Designing a minibinder for a CHY-type domain-containing protein

An aspartate ends the chain of this target, a CHY-type domain-containing protein, and places a negative charge beside a patch of leucine, proline and aromatic side chains. The binder is a helical protein of 71 residues. All structures and binding changes described here come from computation, and none is measured.

Target sequence: MTSPELPAGERPAADRPAAGRPSVTVFGATVDDQTRCVHYRGPLDVVAIRFYCCGEFYPCFRCHADAADHALSVWPRELFDAHALLCGVCRSTLSIAEYQSSDACPSCGTAFNPGCSLHYPLYFGD

Starting binder: QLYGVSKAPFEMVVRIYVRFLRLSEEEARRRLERFARDGVSDEEFVRRALDNFEGSEEQRERFKEIAEYPQ

Folding the sequences together gives this model.
Amino acid sequence: MTSPELPAGERPAADRPAAGRPSVTVFGATVDDQTRCVHYRGPLDVVAIRFYCCGEFYPCFRCHADAADHALSVWPRELFDAHALLCGVCRSTLSIAEYQSSDACPSCGTAFNPGCSLHYPLYFGD
Amino acid sequence: QLYGVSKAPFEMVVRIYVRFLRLSEEEARRRLERFARDGVSDEEFVRRALDNFEGSEEQRERFKEIAEYPQ
């Protein structure tokens, strides 16, 4: 049995938002597809972090610490060109250097929580 | 879990000690394990770490902010 997928199946791909945006798995206690979690549910809590110790994306430090069976470590400064941040709104990744230089997504312009700089010591070396 | 203290608060304070006090990770952990050893709660551990924090008043206030508004 097939039903036409009204918005998706009836239009040329050029008329729709880009499908095939990379699917990045975000671990932890997420509560929506924009990477909010049980710990941080605000409208600007739309960033997930790739942890240096395991390479996995989590919505926050607590989500990672609760799941981790390994010692936590932080990104060394020489690796700040690594794409260790995921924008939950547009699902593009950005580098640590890009994240620290602005409080908005470089791809889609959505605002990130401006208090994020307070927590940089939890993820990134100096 | 370390001595009854949850991993998240312990690791958070390790990062703060390393970053603000410029300690090696091993030295920070050694100091902080002493605050965790008596089977204290997460809150008591953080309080002990804050009370014994040897950084500037500005760094102490940032420690408090991180602990109250953890990521």
């Amino acid at each position: 049995m097939t039903s036409p997928e009204l918005p998706a199946g009836e239009r040329p791909a050029a008329d729709r938002p880009a499908a095939g945006r990379p699917s990045v798995t975000v671990f932890g206690a997420t509560v929506d597809d924009q990477t909010r979690c049980v710990h941080y549910r605000g409208p600007l809590d739309v960033v997930a972090i790739r942890f240096y110790c395991c390479g996995e994306f989590y919505p926050c430090f607590r989500c990672h610490a609760d799941a981790a069976d390994h010692a936590l470590s932080v990104w060394p400064r020489e690796l700040f060109d690594a794409h260790a941040l995921l924008c939950g709104v547009c699902r593009s990744t950005l580098s640590i250097a890009e994240y620290q230089s602005s409080d908005a997504c470089p791809s889609c312009g959505t605002a990130f929580n401006p208090g994020c700089s307070l927590h940089y010591p939890l993820y990134f070396g100096d | 879990q370390l001595y009854g203290v949850s991993k998240a608060p312990f690791e958070m304070v390790v990062r703060i000690y390393v970053r603000f006090l410029r300690l090696s990770e091993e030295e920070a952990r050694r100091r902080l394990e002493r605050f965790a050893r008596d089977g204290v709660s997460d809150e008591e551990f953080v309080r002990r770490a804050l009370d014994n924090f040897e950084g500037s008043e500005e760094q102490r206030e940032r420690f408090k902010e991180i602990a109250e508004y953890p990521q």

At the start, the binder's first helix runs past the target's Arg62, Phe61, Leu72 and Leu122 toward Pro121 and the terminal Asp126. Its fourth helix rests on the target's Leu118, and its tail reaches the target's Tyr40 and His119. Each candidate carries edits to the incumbent, the best binder so far, and is compared with it.

What happens when the binder's tail takes P70D and Q71L? Predicted affinity decreases sharply. Pro70 originally rests on the target's Arg62, Gln71 hydrogen-bonds to its His119, and both backbones bond to its Tyr40. The candidate has no reliable pose. Losing proline's rigidity or glutamine's polar amide could be responsible.

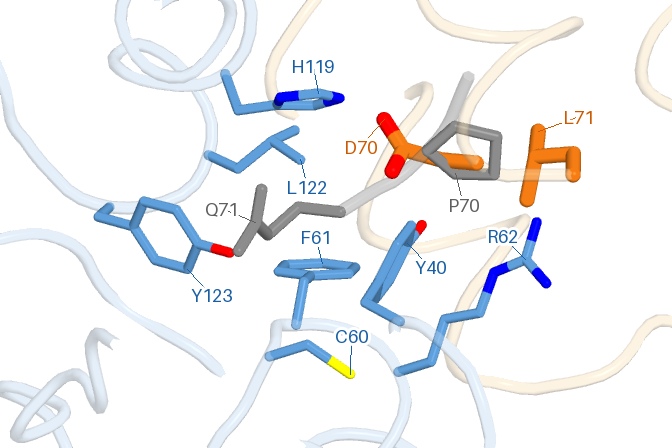
P70D and Q71L are laid onto the earlier pose near the target's Tyr40, Arg62 and His119, with old side chains gray, new ones orange and target residues blue. Here and below, any dashes link polar atoms that lie close in one sampled model; the description keeps to bonds found in a majority of the models.

How does the binder fare with R15F and R22H? It is a poorer predicted binder. In the first helix, Phe15 keeps arginine's contact with the target's Leu122 and adds Leu72 and Val74. In the following loop, however, His22 loses the salt bridge to the target's Asp126, and contacts with its Leu118 and His119 lapse. The extra nonpolar packing apparently cannot cover these losses.

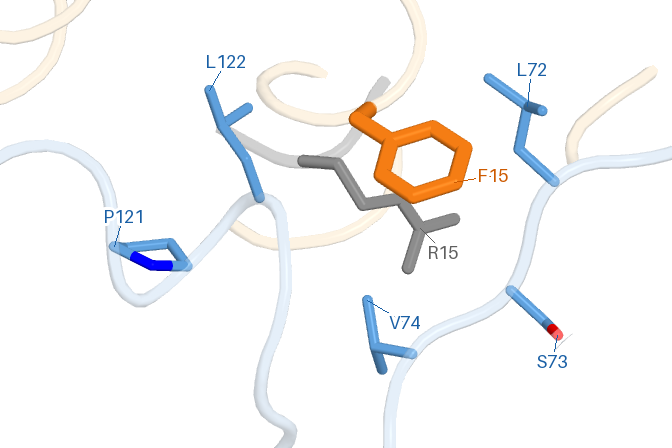
R15F is shown with the target's Leu72, Val74 and Leu122.

What do R19V, E54D and E65K do together? They are predicted to weaken binding, and the pose becomes uncertain. The binder's Arg19 normally lies against the target's Pro121, bonds to the backbone of Phe124 and pairs with Asp126, a reach that valine cannot match. That is a plausible cause, though the binder's Glu65, on the target's Leu118, also changes, as does Glu54, which has no steady contact.

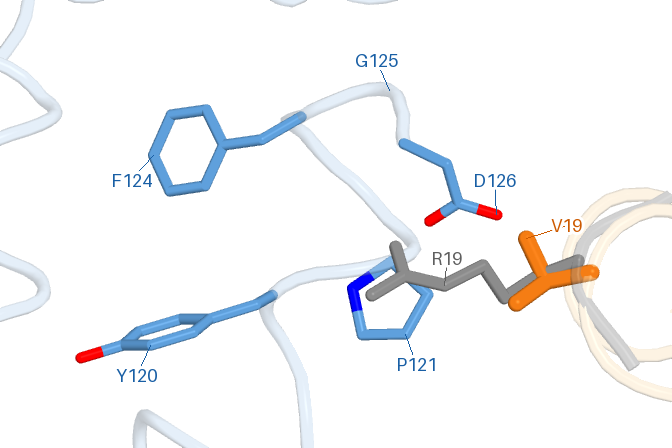
R19V is shown with the target's Pro121, Phe124 and Asp126.

And if E65K is paired with E57P in the fourth helix? The modelled interaction gets stronger, and this candidate becomes the incumbent. Lys65 sits on the target's Leu118 as glutamate does, while position 57 has no steady target contact before or after. The binder's Tyr69 gains packing on the target's Tyr40, and its Gln71 loses a hydrogen bond to the target's His119. These contacts offer no clear explanation, although proline near the start of a helix can steady it.

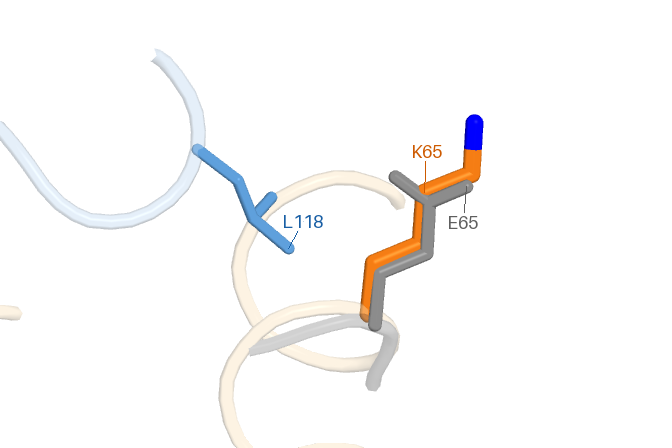
E65K is shown with the target's Leu118.

Where do R15L and I66R lead? The result is a much poorer predicted binder, with no dependable placement. In the incumbent, Arg15 packs against the target's Leu122 and Ile66 against its Leu118. The edits shorten one side chain and bring a charge to the other's nonpolar contact, and either could be costly.

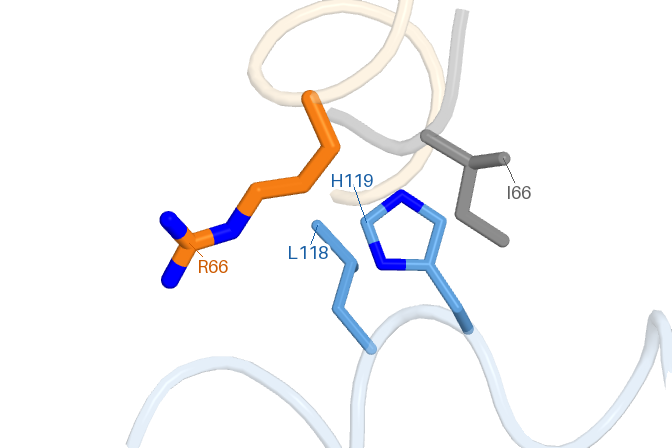
I66R is laid onto the earlier pose beside the target's Leu118 and His119.

What is the effect of R19K with I66V? Predicted affinity falls steeply, and no convincing pose emerges. Lysine keeps the charge that faces the target's Asp126 but lacks arginine's flat end, while valine has one carbon fewer to offer the target's Leu118. Shape seems to matter at one or both positions.

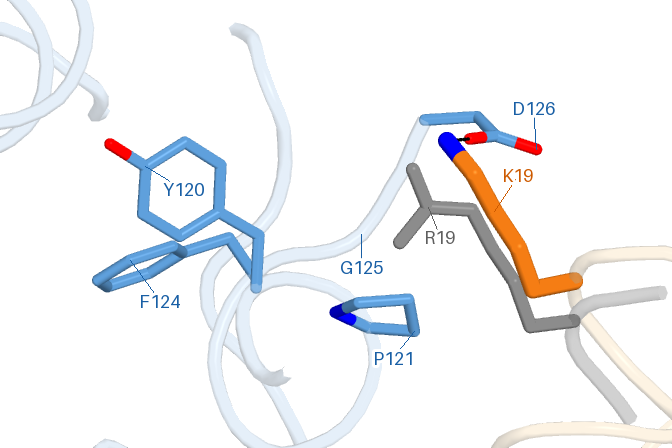
R19K is shown with the target's Pro121, Phe124 and Asp126.

How do R15E, R62K and Q71K play out? The modelled interaction gets far weaker, leaving the binder's position unclear. Its own Arg62 and Gln71 only graze the target in the incumbent, whereas Arg15 lies on the target's Leu122. A shorter, acidic side chain may suit that nonpolar surface badly, but the three edits cannot be separated.

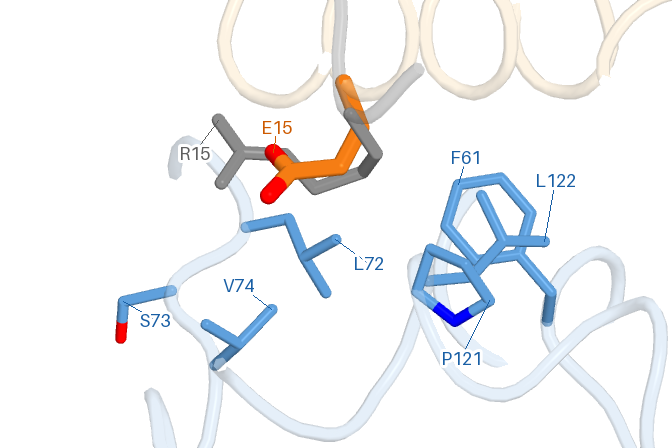
R15E is shown with the target's Leu72, Pro121 and Leu122.

What comes of R19Y and E25Q? This candidate is a better predicted binder and takes over as the incumbent. Tyr19 gives up arginine's salt bridge and hydrogen bond but still packs on the target's Pro121 and Asp126. The binder's Arg15 now reaches the target's Val74 and bonds to the backbone of its Pro121. In the second helix, Gln25 brushes the target's Leu72 as glutamate does. Aromatic rings pack well against proline, which may contribute to the gain.

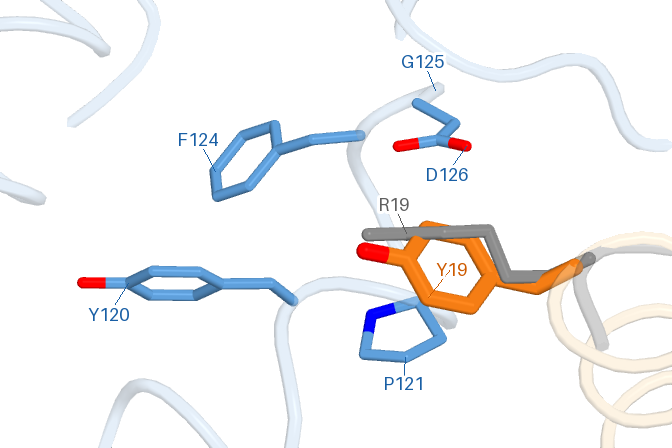
R19Y is shown with the target's Pro121, Phe124 and Asp126.

What about A67V and E68A, at the end of the fourth helix? Predicted affinity is essentially unchanged, so the incumbent stays. Neither position holds a steady contact with the target before or after, which fits the outcome.

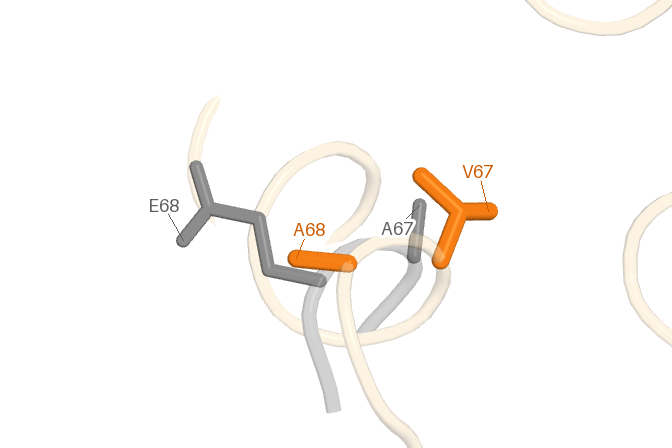
A67V and E68A are shown with no target residue close enough to draw.

What follows from the reversions Y19R, Q25E and P57E? They are predicted to weaken binding. Arg19 recovers its bonds to the target's Phe124 and Asp126, and the backbone of Gln71 bonds to the target's Tyr40 and His119. The binder's Arg15, though, loses the target's Val74 and Pro121, while positions 25 and 57 remain peripheral. Restoring polar bonds is evidently not enough, perhaps because the seating of Arg15 matters more.

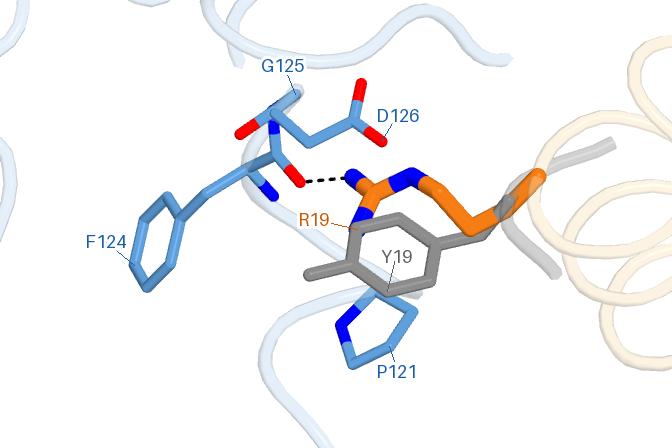
Y19R is shown with the target's Pro121, Phe124, Gly125 and Asp126.

How does P9D behave alongside A67V and E68A? The modelled interaction stays about as strong, and the edits are not kept. Where the binder's Pro9 has no steady partner, Asp9 forms a salt bridge with the target's Arg62. The binder's Met12 also meets that arginine, Ile66 meets the target's His119, and positions 67 and 68 stay clear. The added contacts bring no evident benefit here, possibly because water competes for the charged groups.

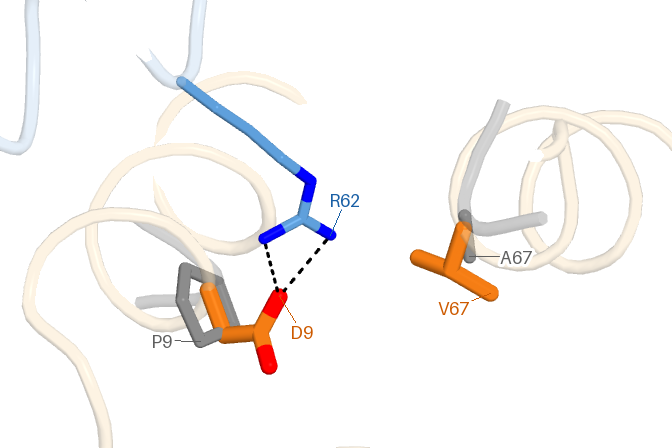
P9D and A67V are shown with the target's Arg62.

What do F20Y, I66W and Q71L produce? Predicted affinity decreases greatly. Tyr20 presses more fully on the target's Pro121 than phenylalanine does, but Trp66, while still on the target's Leu118, trades Leu122 for His119. Leu71 keeps only a backbone bond to the target's Tyr40, losing glutamine's packing there and its bonds to Asp45 and Tyr123. A bulky ring at 66 or a less polar tail may spoil the fit.

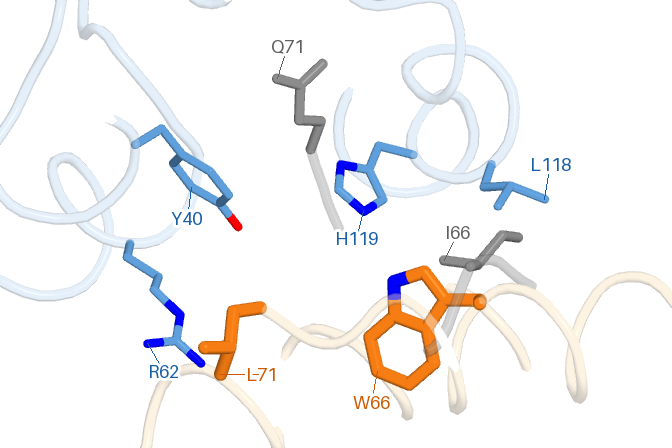
Q71L and I66W are shown near the target's Tyr40, Leu118 and His119, with the old binder laid onto the new pose.

How does the design respond to K7R, Y19V and R62E? It becomes a far poorer predicted binder and has no trustworthy pose. The incumbent's Lys7 bonds to the backbone of the target's Ala68, and its own Arg62 skims the target's Leu118 and Pro121. Valine at 19 again accompanies a loss, suggesting that it is too short to cover the target's Pro121, though the other edits may contribute.

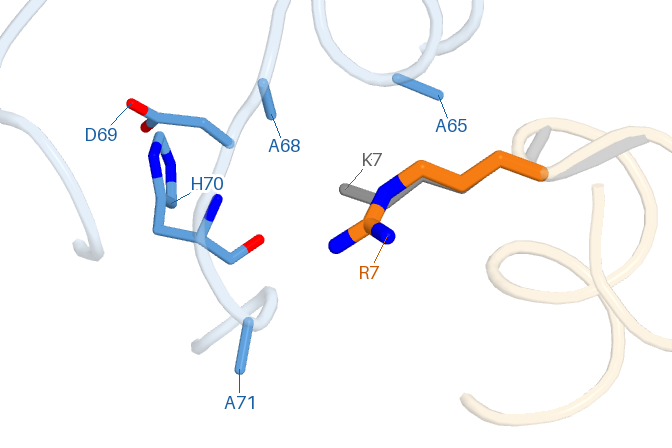
K7R is laid onto the earlier pose near the target's Ala65 and Ala68.

What happens with two aromatic edits in the first helix, K7W and R15Y? Binding is predicted to weaken severely, with no settled pose. Both original side chains are flexible and donate hydrogen bonds to the target's backbone, Lys7 at Ala68 and Arg15 at Pro121. The latter also lies along the target's Leu72, Val74 and Leu122. Rigid rings may be unable to reproduce that arrangement.

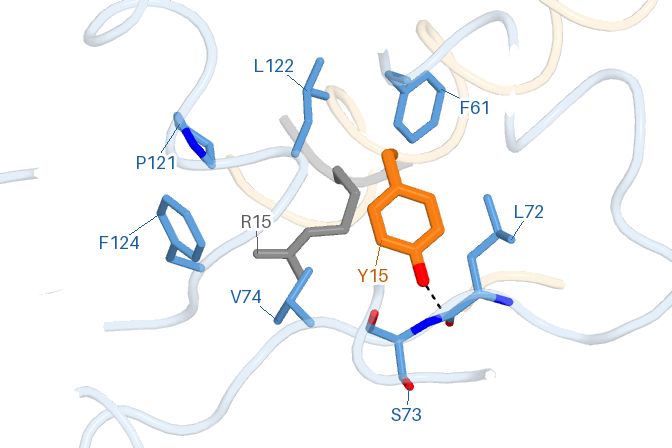
R15Y is shown with the target's Leu72, Val74, Pro121 and Leu122.

Where do K7M, K65F and P70T leave the binder? The modelled interaction gets much weaker. The pose shifts, and Phe65 lands among the target's Arg50, Tyr52, Gly55 and Trp75, having left Leu118. Met7 loses lysine's backbone bond, Thr70 loses proline's light contacts, and the first helix gives up packing on the target's Phe61, Arg62 and Leu72. The new site appears to be a poor substitute.

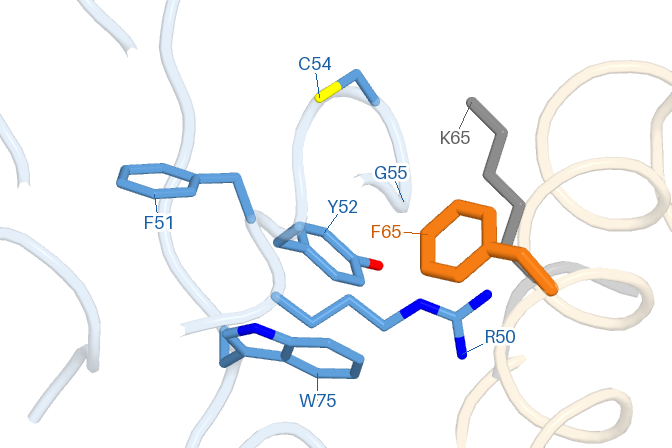
K65F is shown near the target's Arg50, Tyr52 and Trp75, with the old binder laid onto the new pose.

What results from A8I and M12E? Predicted affinity drops a long way, and the binder cannot be placed reliably. Its small Ala8 sits against the target's Arg62, and its Met12 against the target's Phe61. Isoleucine may crowd the first contact, while glutamate would bring a charge against the aromatic ring in the second.

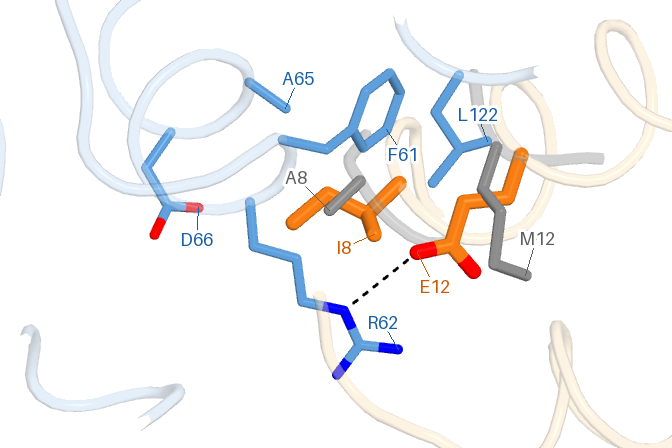
A8I and M12E are shown with the target's Phe61, Arg62 and Leu122.

How do R15H, F20M and R22Q compare? They make a much poorer predicted binder, whose pose is in doubt. Histidine lacks the reach of Arg15 across the target's leucines, and glutamine cannot replace the salt bridge from Arg22 to the target's Asp126. The binder's Phe20 only skims the target's Pro121, though it may support the fold. Every candidate that replaces Arg15 fares worse, but always with other edits present.

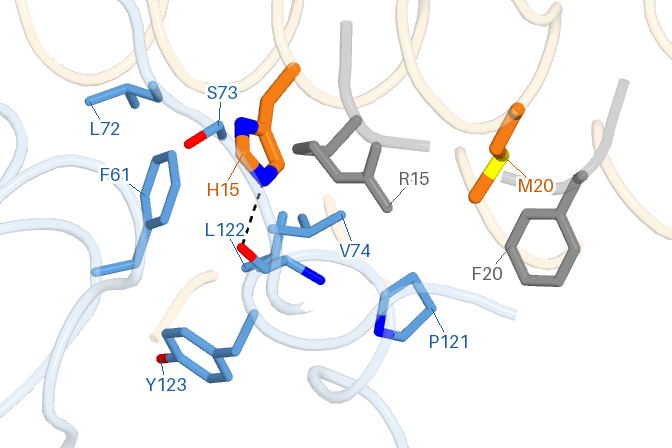
R15H and F20M are shown with the target's Leu72, Val74, Pro121 and Leu122.

What does the combination of P9D, I16L and A67V do? It is predicted to strengthen binding and becomes the incumbent. Leu16 packs on the target's Leu122, where isoleucine has no steady contact. Around the target's Arg62, Asp9 forms its salt bridge, Met12 adds packing and Val67 comes just within reach. Since P9D and A67V make little difference when combined with E68A, the leucine is the likeliest contributor, although it is never tested alone.

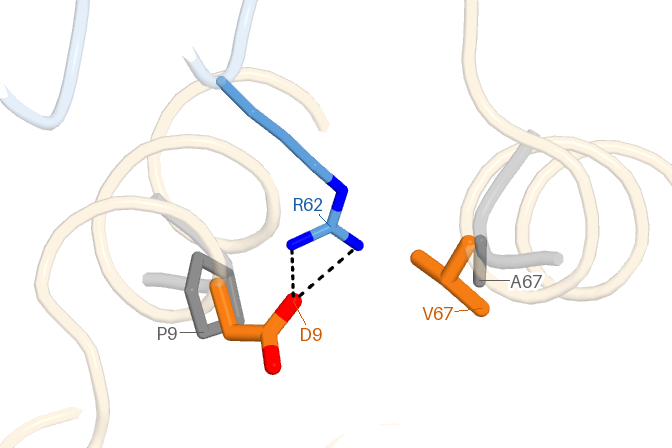
P9D and A67V are shown beside the target's Arg62.

What is the outcome of K7M with Y19F? Predicted affinity holds about level, and the incumbent remains. Met7 loses lysine's bonds to the backbone of the target's Ala65 and Ala68. Phe19 packs on the target's Pro121 and Asp126 just as tyrosine does, and the binder's Arg15 gains a bond to the backbone of the target's Phe124. Unless the effects cancel, both lysine's bonds and tyrosine's hydroxyl appear dispensable.

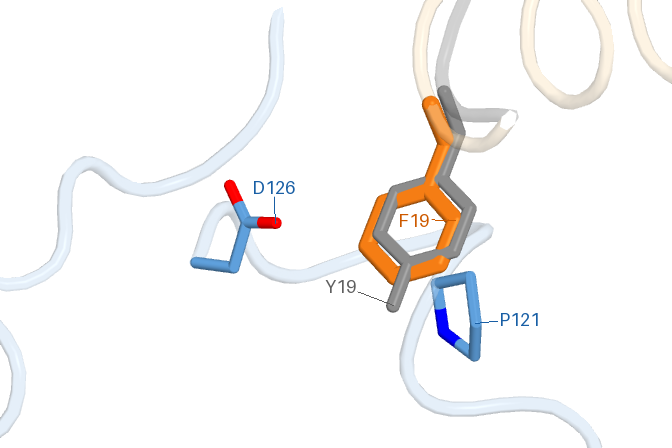
Y19F is shown with the target's Pro121 and Asp126.

The best design overall carries P9D, I16L, R19Y, E25Q, E57P, E65K and A67V. It is a far better predicted binder than the starting design, and its interface is modelled with confidence.

Final binder: QLYGVSKADFEMVVRLYVYFLRLSQEEARRRLERFARDGVSDEEFVRRALDNFEGSPEQRERFKKIVEYPQ

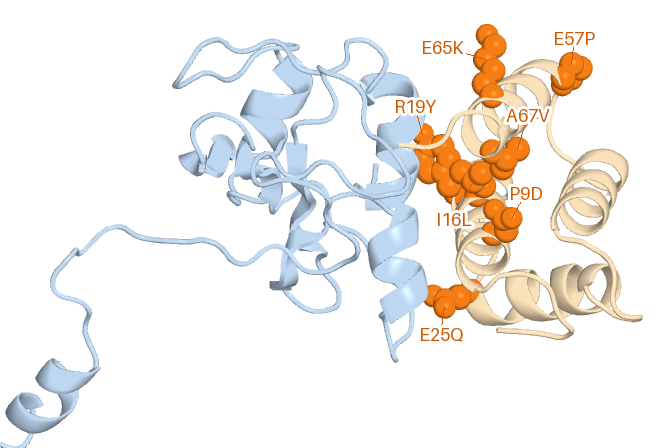
The final complex is shown with the target pale blue, the binder pale orange and the side chains that differ from the start as orange spheres.

For this target, the predictions favor a first helix that covers the nonpolar patch, with the caution that every edit is tested in company. The binder's Met12 and Leu16 supply nonpolar packing on the target's Phe61 and Leu122. Position 15 suits arginine, whose long chain crosses the target's leucines while its tip bonds to backbone, and position 19 suits an aromatic ring against the target's Pro121. At the edges, the favored design has Arg22 paired with the target's Asp126, a small Ala8 and an acidic Asp9 by the target's Arg62, and Lys65 and Ile66 on the target's Leu118.

The predictions argue against replacing the binder's Arg15, Arg22 or Ile66, putting valine or lysine at 19, combining bulk at 8 with charge at 12, or reworking Pro70 and Gln71 in the tail. On the whole, they favor side chains that fit the patch closely over simply adding polar bonds.